User: The target is an acyl-CoA N-acyltransferase from Pleosporales, a fungal group. Enzymes of this kind move an acyl group from acyl-CoA onto an amine. The chain shown may be only one domain of the protein. The binder is a 67-residue miniprotein.

Target sequence: MLIRPMTREDLPEALAITNQAFSHDELFSWIYPRNDEYPDDLRRWQMIRLRTRLVTAGEHAFVAVADKTDPFWSGKPVIVGYAFFARNGKDQASEKWKHDSLFNKFERHLLSWELWYEEQVLDRASDPARIKKLDASTPEDVYSSLGPYWHLSLLATHPEYQLRGIGAKLVKYGQQLPLMRAFR
Starting binder: MEFTLKEYINNNSFIQLVWVVPDDDDEPPKYYIAVQPHMIDNKLYFPKAVKKDDIDEVKFKLEEIKD

Predicted structure:
């Protein structure tokens, strides 16, 4: 299995993983009870979120690609999982990693409008009351007492490739990155 | 029910995880926090670390989120 940086060309496969994993998850089925009636609404939302994460300052995205060393090799390289990592804190290493281009800022701004339009105008699949209940039940202060930390903000594994150690390999890869070890 | 960090990572299609940076970057993370809520039989659960001070034996259990 090869782990490499995610690119924009990977997004269609990443979306497919995201969409399949949502359909196998009771929480997301509860949040999106009308997904069967409006499947494109969820897919649009999922893609906007992936596009935004890919250009978010301090987020680092990686894909796991099957290769012939894998017992589950299908004969071609397919993406079997992905992960987004972010370092959070006010230390010098965290501040160095949050450097952000004006192009990325502009793109995120446009994506924020696209997300707003999707959520406020187009979305017919979600239940807003359930979203509000979930938001109210999430502990907000758990992060404020921590020193610098790494956030695996999203790890997804293709449902057909679960229980093969893909998720664990993605986490281990992130923990071994030079930037997490504070090398020069 | 308890599960190890490895079981948690491998048994779920989606997870969110936080690990606290050690004081010395050559050391392993101090502890882990799982931050992904889960739903089982229409009840919300949040993972809670059982042995978070022992990074080699980190275990989680799901605790129901009460209204």

What does the site look like, and how does the starting binder sit on it?

Expert: Everything here, structures and binding verdicts alike, is computed; none of it has been measured. In the model, the middle of the site is a target strand, Tyr149 to Thr157, whose backbone can pair with a binder strand. Greasy side chains flank it: Ala21, Phe22, Leu27, Phe28 and Trp30 on one side, Tyr143 and Leu146 on another. Charge sits around the rim, with Glu26 acidic and Lys133, Arg87 and Arg184 basic.

The binder lays residues 13 to 21 along that strand. Phe14 fills a greasy pocket, Leu17 and Trp19 pair with the target's backbone, and Met39 covers Leu27 and Trp30. Each variant below is compared with the template, meaning the best design so far.

User: Start with asparagine in place of Asp41. Is this variant predicted to bind the target less well than the template?

Expert: No, comparable binding is predicted, so the template stays as it is. Residue 41 is in a loop beside the target's Glu26. Asp41 hydrogen-bonds to Glu26 through its backbone, while its side chain brings a like charge close. Asn41 keeps the bond and removes the charge clash. Presumably that repulsion costs little at this rim position.

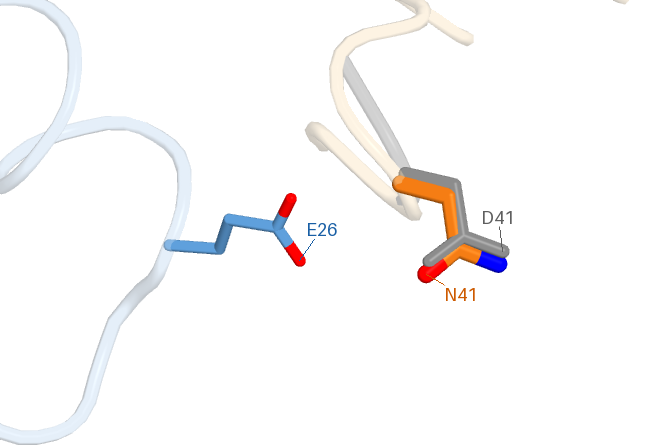
Asparagine in place of Asp41, with the old side chain gray, the new one orange and the target's Glu26 blue. Dashes in these pictures mark polar contacts in a single prediction; the description keeps to bonds found in a majority of the models.

User: Next, aspartate in place of Asn10 together with asparagine in place of Ser13. Is predicted binding better after these edits, or not?

Expert: Better, yes, and both edits join the template. Residue 10 ends the first helix and only grazes the target, before and after. Ser13, in the next loop, touches Ala21, pairs backbone to backbone with Thr157 and hydrogen-bonds to Gln162. Asn13 keeps Ala21, and its side chain now bonds to Thr157's backbone. A longer polar side chain may suit this spot, but the pair was not separated.

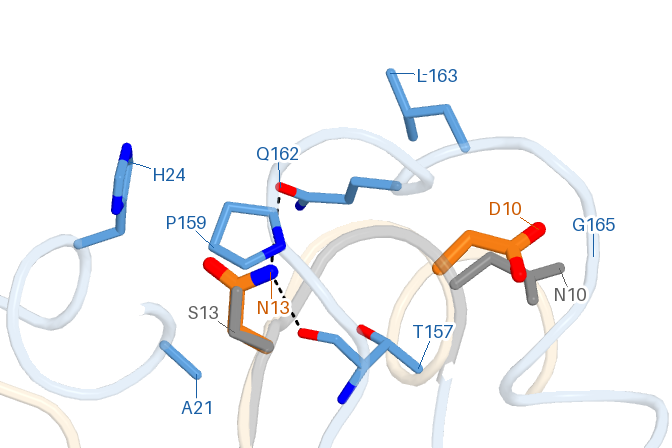
Asparagine in place of Ser13 and aspartate in place of Asn10, near the target's Ala21, Thr157, Gln162 and Leu163.

User: Now tyrosine in place of Leu17 and leucine in place of Val18. Do these edits help or hurt?

Expert: They hurt, and the predicted loss is large; the template is unchanged. Both residues are in the binder's first strand. Leu17 lies against the target's Leu152 and pairs with its backbone, while Val18 touches Tyr143, Tyr149 and His151. With the edits, the model no longer places the binder with any confidence, so there are no new contacts to read. Both side chains are bulkier than the old ones, which may be the trouble, though neither edit can be blamed alone.

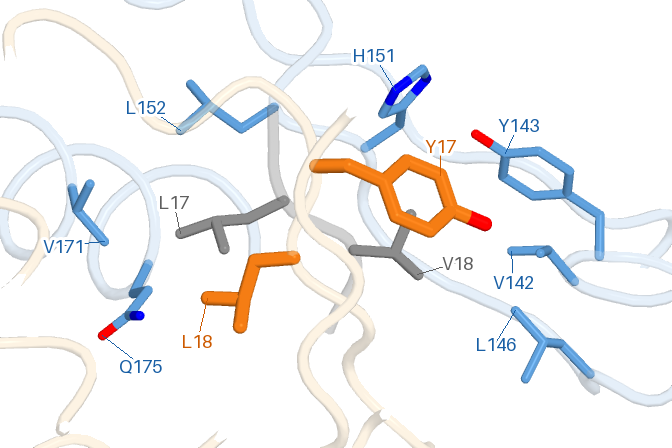
Leucine in place of Val18 and tyrosine in place of Leu17, laid onto the template's pose, with the target's Tyr143, His151 and Leu152.

User: Take proline in place of Val20. Is the predicted binding weaker than the template's?

Expert: No; better binding is predicted, and Pro20 is carried forward. Val20, late in the first strand, rests on the target's Leu146. Pro20 gives that up for light contact with Pro148 and Tyr149. Elsewhere, the binder's Ile15 and Trp19 both gain contact with Leu152, and Asp25 reaches Arg184. The contacts at position 20 itself don't explain the gain.

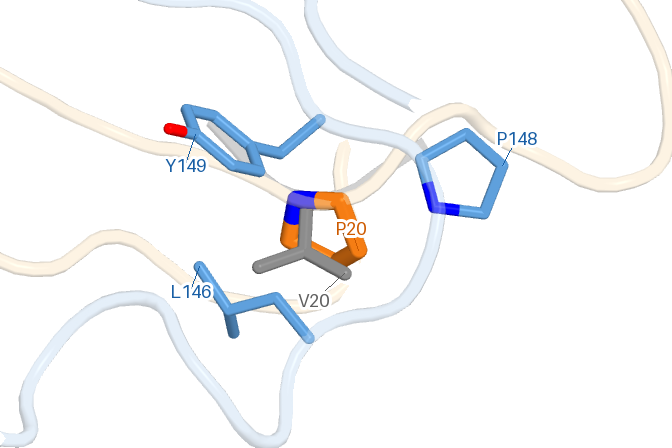
Proline in place of Val20, beside the target's Leu146, Pro148 and Tyr149.

User: On that template, glutamine in place of Asp25 and lysine in place of Ile65. Is predicted binding better, or not?

Expert: Not better; about unchanged, so neither edit is kept. Asp25, in a loop, forms a salt bridge with the target's Arg184. Gln25 has no charge to do that and leans on Leu179 instead. Lys65 still touches Ser137, as Ile65 does, but the binder's Asp67 loses its salt bridge with Lys133. Small gains by Pro37 and Phe46 may offset these losses.

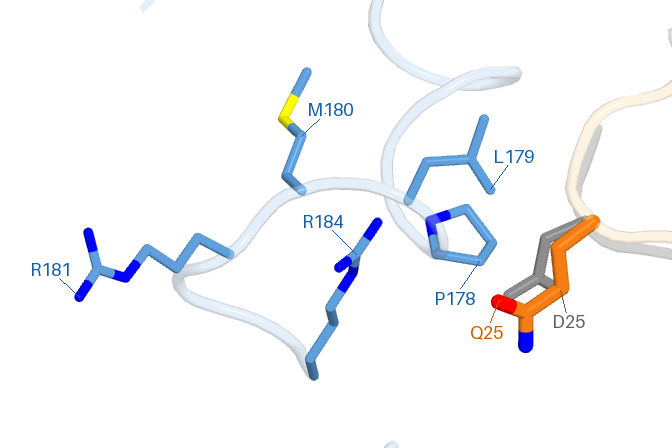
Glutamine in place of Asp25, near the target's Leu179, Arg181 and Arg184.

User: What about aspartate in place of Asn11 and tyrosine in place of Ile55? Help or hurt?

Expert: Neither, by the prediction, and the template stands. Asn11, at the end of the first helix, touches the target's Leu163, and Asp11 does the same. Residue 55 is in a loop with no steady contact to the target, whether isoleucine or tyrosine. With so little changed at either position, a level result is unsurprising.

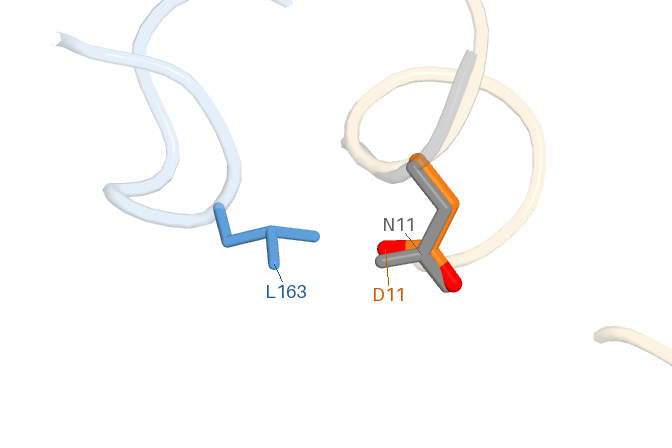
Aspartate in place of Asn11, next to the target's Leu163.

User: Then isoleucine in place of Trp19 and isoleucine in place of Pro20. Is this variant expected to bind less well than the template?

Expert: Yes, the predicted binding is much weaker, and the template is kept. Trp19 spreads over the target's Phe85, Trp150, Leu152 and Gln175, and pairs with Trp150's backbone. Ile19 keeps only the backbone pairing. Ile20 regains Leu146, the contact that Val20 had. Losing a broad aromatic surface at 19 is the likelier cause, but the edits were made together.

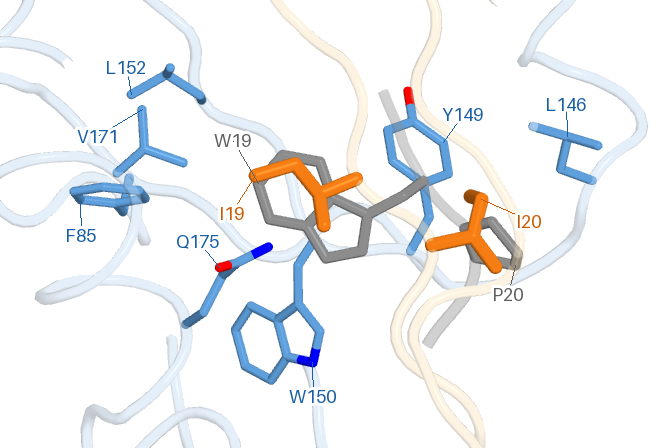
Isoleucine in place of Trp19 and of Pro20, with the target's Phe85, Leu146, Trp150, Leu152 and Gln175.

User: Consider tryptophan in place of Phe14 with histidine in place of Gln36. Is predicted binding better after that?

Expert: It's worse, so the template does not change. Phe14 sits in a loop, its ring among the target's Thr18, Ala21, Phe22, Phe28, Leu154 and Ala156, with a backbone pairing to Leu155. Trp14 keeps only Phe28 and Leu154, and the pairing goes. Residue 36 has just a light touch on Leu27 either way. Tryptophan may be too large for this pocket, though the histidine came along with it.

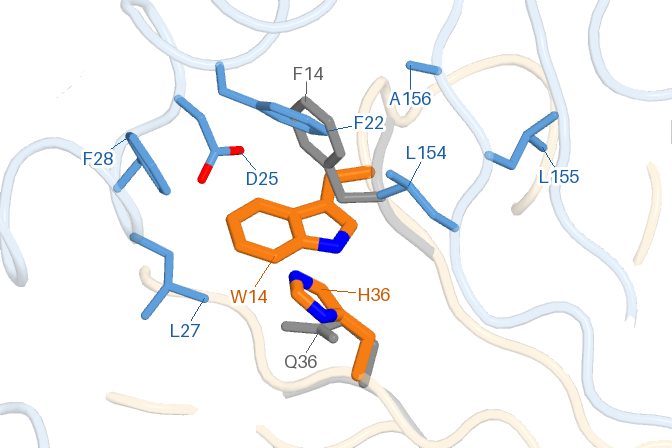
Tryptophan in place of Phe14 and histidine in place of Gln36, near the target's Phe22, Leu27, Phe28, Leu154 and Ala156.

User: Try glutamate in place of Asp23 and glutamate in place of Asp25. Help or hurt?

Expert: They help, according to the prediction, and both edits enter the template. Residue 23 has no steady contact in either form. At 25, the salt bridge moves from the target's Arg184 to Arg87, and Glu25 also touches Pro178. The neighbouring Asp26 trades a salt bridge with Arg181 for contact with Leu179. Glutamate's extra length with the same charge may be what lets residue 25 reach Arg87, but the two edits were not tested apart.

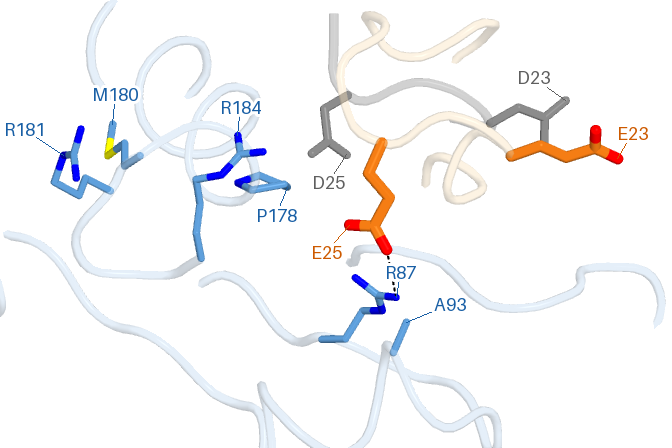
Glutamate in place of Asp25 and of Asp23, with the target's Arg87, Pro178, Arg181 and Arg184.

User: With those in place, leucine for Phe14 and methionine for Ile15. Is the predicted binding weaker than the template's?

Expert: Yes, it is predicted to be weaker, and the template holds. Leu14 still meets the target's Ala21, Phe22, Phe28 and Leu154 and keeps the backbone pairing, but it loses Thr18 and Ala156. Met15 stays on Leu155 and gains a backbone pairing there, yet lets go of Leu152. A smaller side chain without a ring probably fills the pocket less well, although Met15 may contribute.

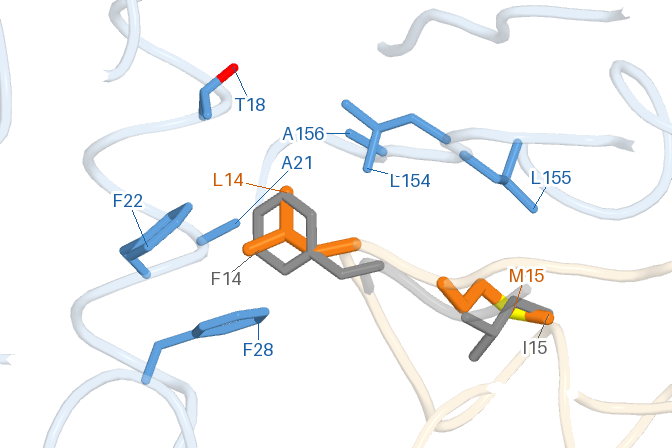
Leucine in place of Phe14 and methionine in place of Ile15, near the target's Thr18, Phe22, Phe28, Leu154, Leu155 and Ala156.

User: Lysine in place of Asn11 and isoleucine in place of Leu17: is predicted binding better, or not?

Expert: Not; it's worse, and neither edit is adopted. Ile17 keeps both the backbone pairing and the side-chain contact with the target's Leu152. Lys11 only brushes Leu163, much as Asn11 does. Some contacts thin out nearby, including Trp19's with Leu152. The contacts at the edited positions don't explain the drop, and nothing shows which edit matters more.

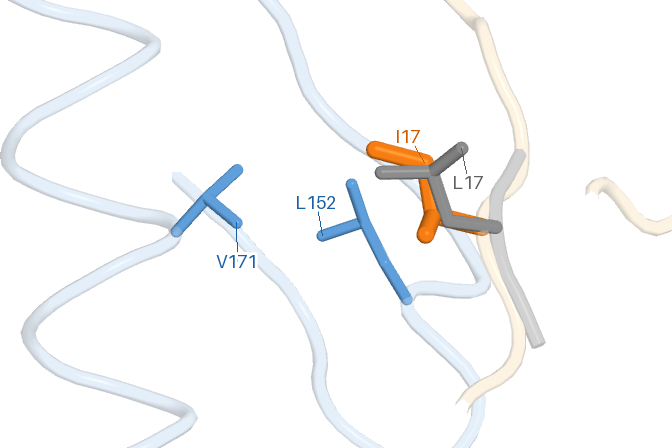
Isoleucine in place of Leu17, beside the target's Leu152 and Val171.

User: Now a single edit, isoleucine in place of Gln16. Does it help or hurt?

Expert: It hurts, with a large predicted loss, so Gln16 stays. This loop residue hydrogen-bonds to the target's His151 and lies against His151 and Ser153. Ile16 keeps only Ser153. Asn13 picks up new hydrogen bonds, but they evidently don't compensate in the prediction. The likely reason is polarity: isoleucine's side chain cannot hydrogen-bond to the histidine.

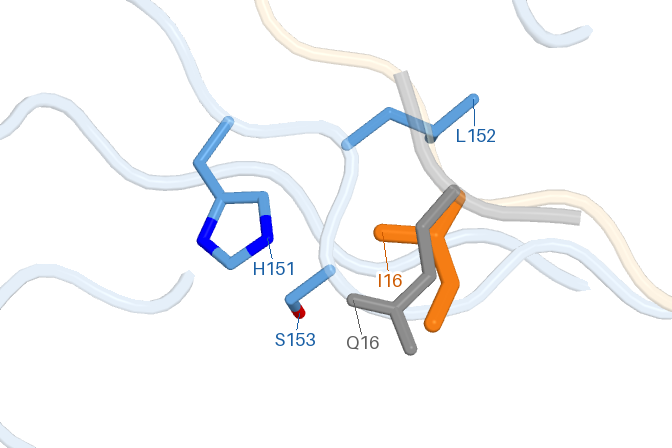
Isoleucine in place of Gln16, with the target's His151, Leu152 and Ser153.

User: Next, leucine in place of Ile9 and glycine in place of Phe14. Is this variant predicted to bind less well than the template?

Expert: Yes, the predicted binding is weaker, and the template is unchanged. Gly14 keeps the backbone pairing with the target's Leu155 but has no side chain to occupy the pocket, so every greasy contact there goes. Leu9, in the first helix, still touches Ala168 and Val171 and loses Gly167. The emptied pocket is the plausible cause, though the edits came as a pair.

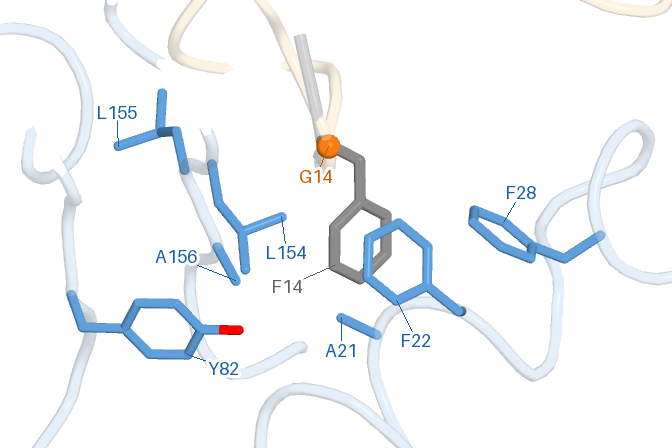
Glycine in place of Phe14, near the target's Ala21, Phe22, Phe28, Leu154 and Ala156.

User: Back to position 16, with glutamate in place of Gln16 and nothing else. Is predicted binding better?

Expert: No, worse, and glutamine remains in the template. Glu16 keeps the hydrogen bond to the target's His151 and the contact with Ser153. What visibly slips is elsewhere: Asn13 loses Thr157 and Asp26 loses Leu179. The added negative charge may be unwelcome here, but the contacts don't show why.

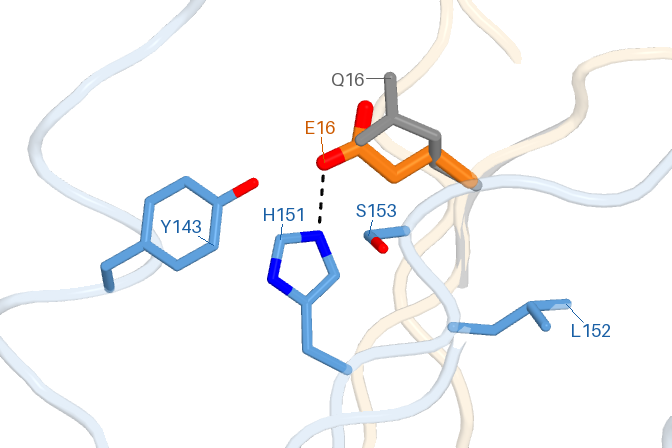
Glutamate in place of Gln16, with the target's Tyr143, His151, Leu152 and Ser153.

User: Then leucine in place of Gln16 with aspartate in place of Leu17. Help or hurt?

Expert: Hurt, and badly by the prediction; the template stays. The model gives no dependable placement for this variant. At stake are Gln16's hydrogen bond to the target's His151 and Leu17's greasy contact with Leu152. Leucine cannot make the first, and a charged aspartate is a poor substitute in the second. Either could be responsible.

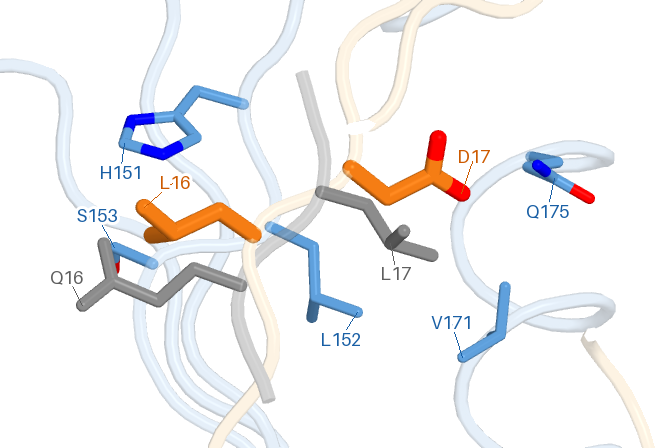
Aspartate in place of Leu17 and leucine in place of Gln16, with the target's His151, Leu152, Ser153 and Val171.

User: And glycine in place of Phe14 along with glutamate in place of Gln16?

Expert: This variant is predicted to bind worse than the template, so neither edit is carried forward. Gly14 again keeps only the backbone pairing with the target's Leu155, while Glu16 again holds His151 and Ser153. Glutamate alone already lowers the predicted binding, so this variant can't show how much the empty pocket adds.

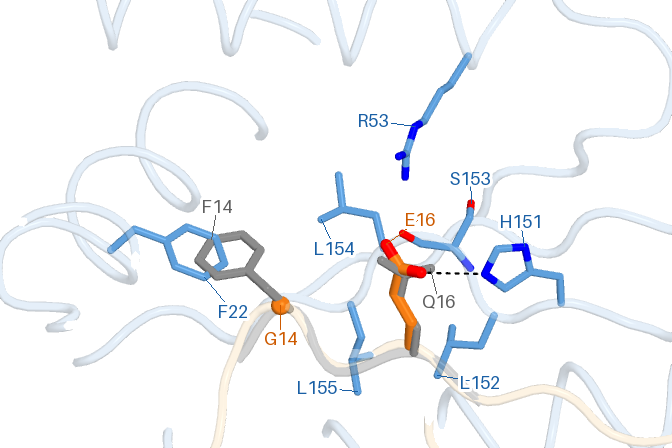
Glycine in place of Phe14 and glutamate in place of Gln16, near the target's Phe22, His151, Ser153, Leu154 and Leu155.

User: Threonine in place of Phe46: is predicted binding better after it, or not?

Expert: Not better; about unchanged, and Phe46 stays. Phe46, in the third strand, rests on the target's Pro139, and Thr46 has no steady contact. The smaller side chain gives up that touch at little predicted cost, so the contact probably carries little weight.

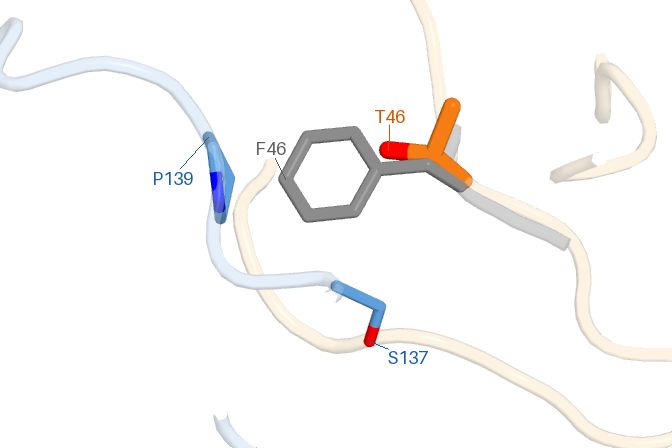
Threonine in place of Phe46, near the target's Ser137 and Pro139.

User: Tryptophan in place of Val21 and aspartate in place of Asn42: do they help or hurt?

Expert: They hurt, by the prediction, and the template is kept. Val21, just past the first strand, touches the target's Arg87, Pro148 and Tyr149. Trp21 keeps the backbone pairing with Pro148 and spreads over Trp150, Gln175, Pro178 and Leu179, but Glu25 loses its salt bridge with Arg87. Asp42 gives up a backbone hydrogen bond to Glu26 and puts a like charge beside it. Tryptophan's bulk may disturb Glu25's place, but the two edits can't be separated.

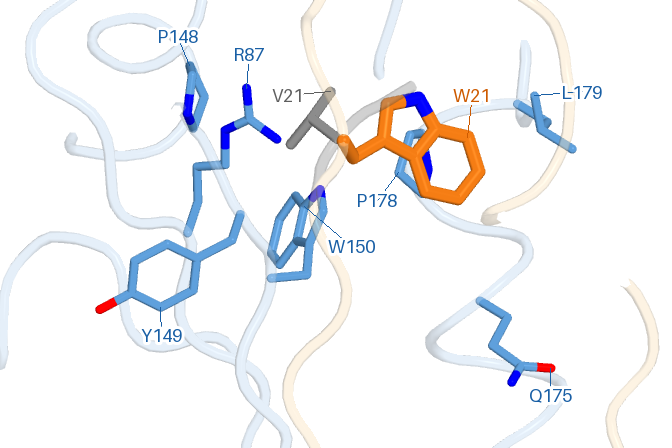
Tryptophan in place of Val21, with the target's Arg87, Pro148, Trp150, Gln175, Pro178 and Leu179.

User: So which design ends up best?

Expert: The template with Asp10, Asn13, Pro20, Glu23 and Glu25. It is predicted to bind far better than the starting binder, and its modelled interface is confident.

Final binder: MEFTLKEYIDNNNFIQLVWPVPEDEDEPPKYYIAVQPHMIDNKLYFPKAVKKDDIDEVKFKLEEIKD

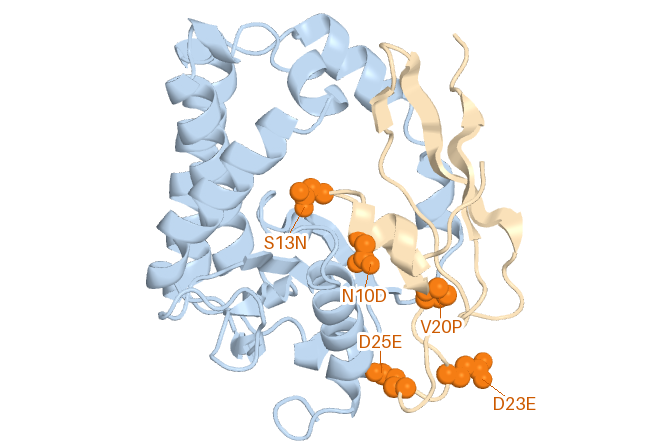
The whole final complex, target pale blue and binder pale orange, with the side chains that differ from the start as orange spheres.

User: What does this target want from a binder, then?

Expert: The predictions favor a strand that pairs with the target's 149 to 157 stretch and carries the right side chains. Position 14 wants phenylalanine in the greasy pocket: tryptophan, leucine and glycine were all predicted to be worse, though always alongside another edit. Position 16 wants a neutral, polar glutamine facing His151; isoleucine and glutamate each lost predicted ground alone. Position 17 favors leucine, with tyrosine, isoleucine and aspartate all predicted to be worse in pairs. Trp19 looks valuable for its broad aromatic face, and Val18 is best left alone, but each rests on one paired test.

Proline at 20 helped the prediction by itself. Asparagine at 13 and glutamate at 25, facing Arg87, came in with partners, so their credit is shared. The rim is more forgiving: single edits at 41 and 46 changed little. Avoid emptying or overfilling the pocket at 14, replacing Gln16, or putting charge at 17. Be wary, too, of large side chains at 21, even when they add contacts.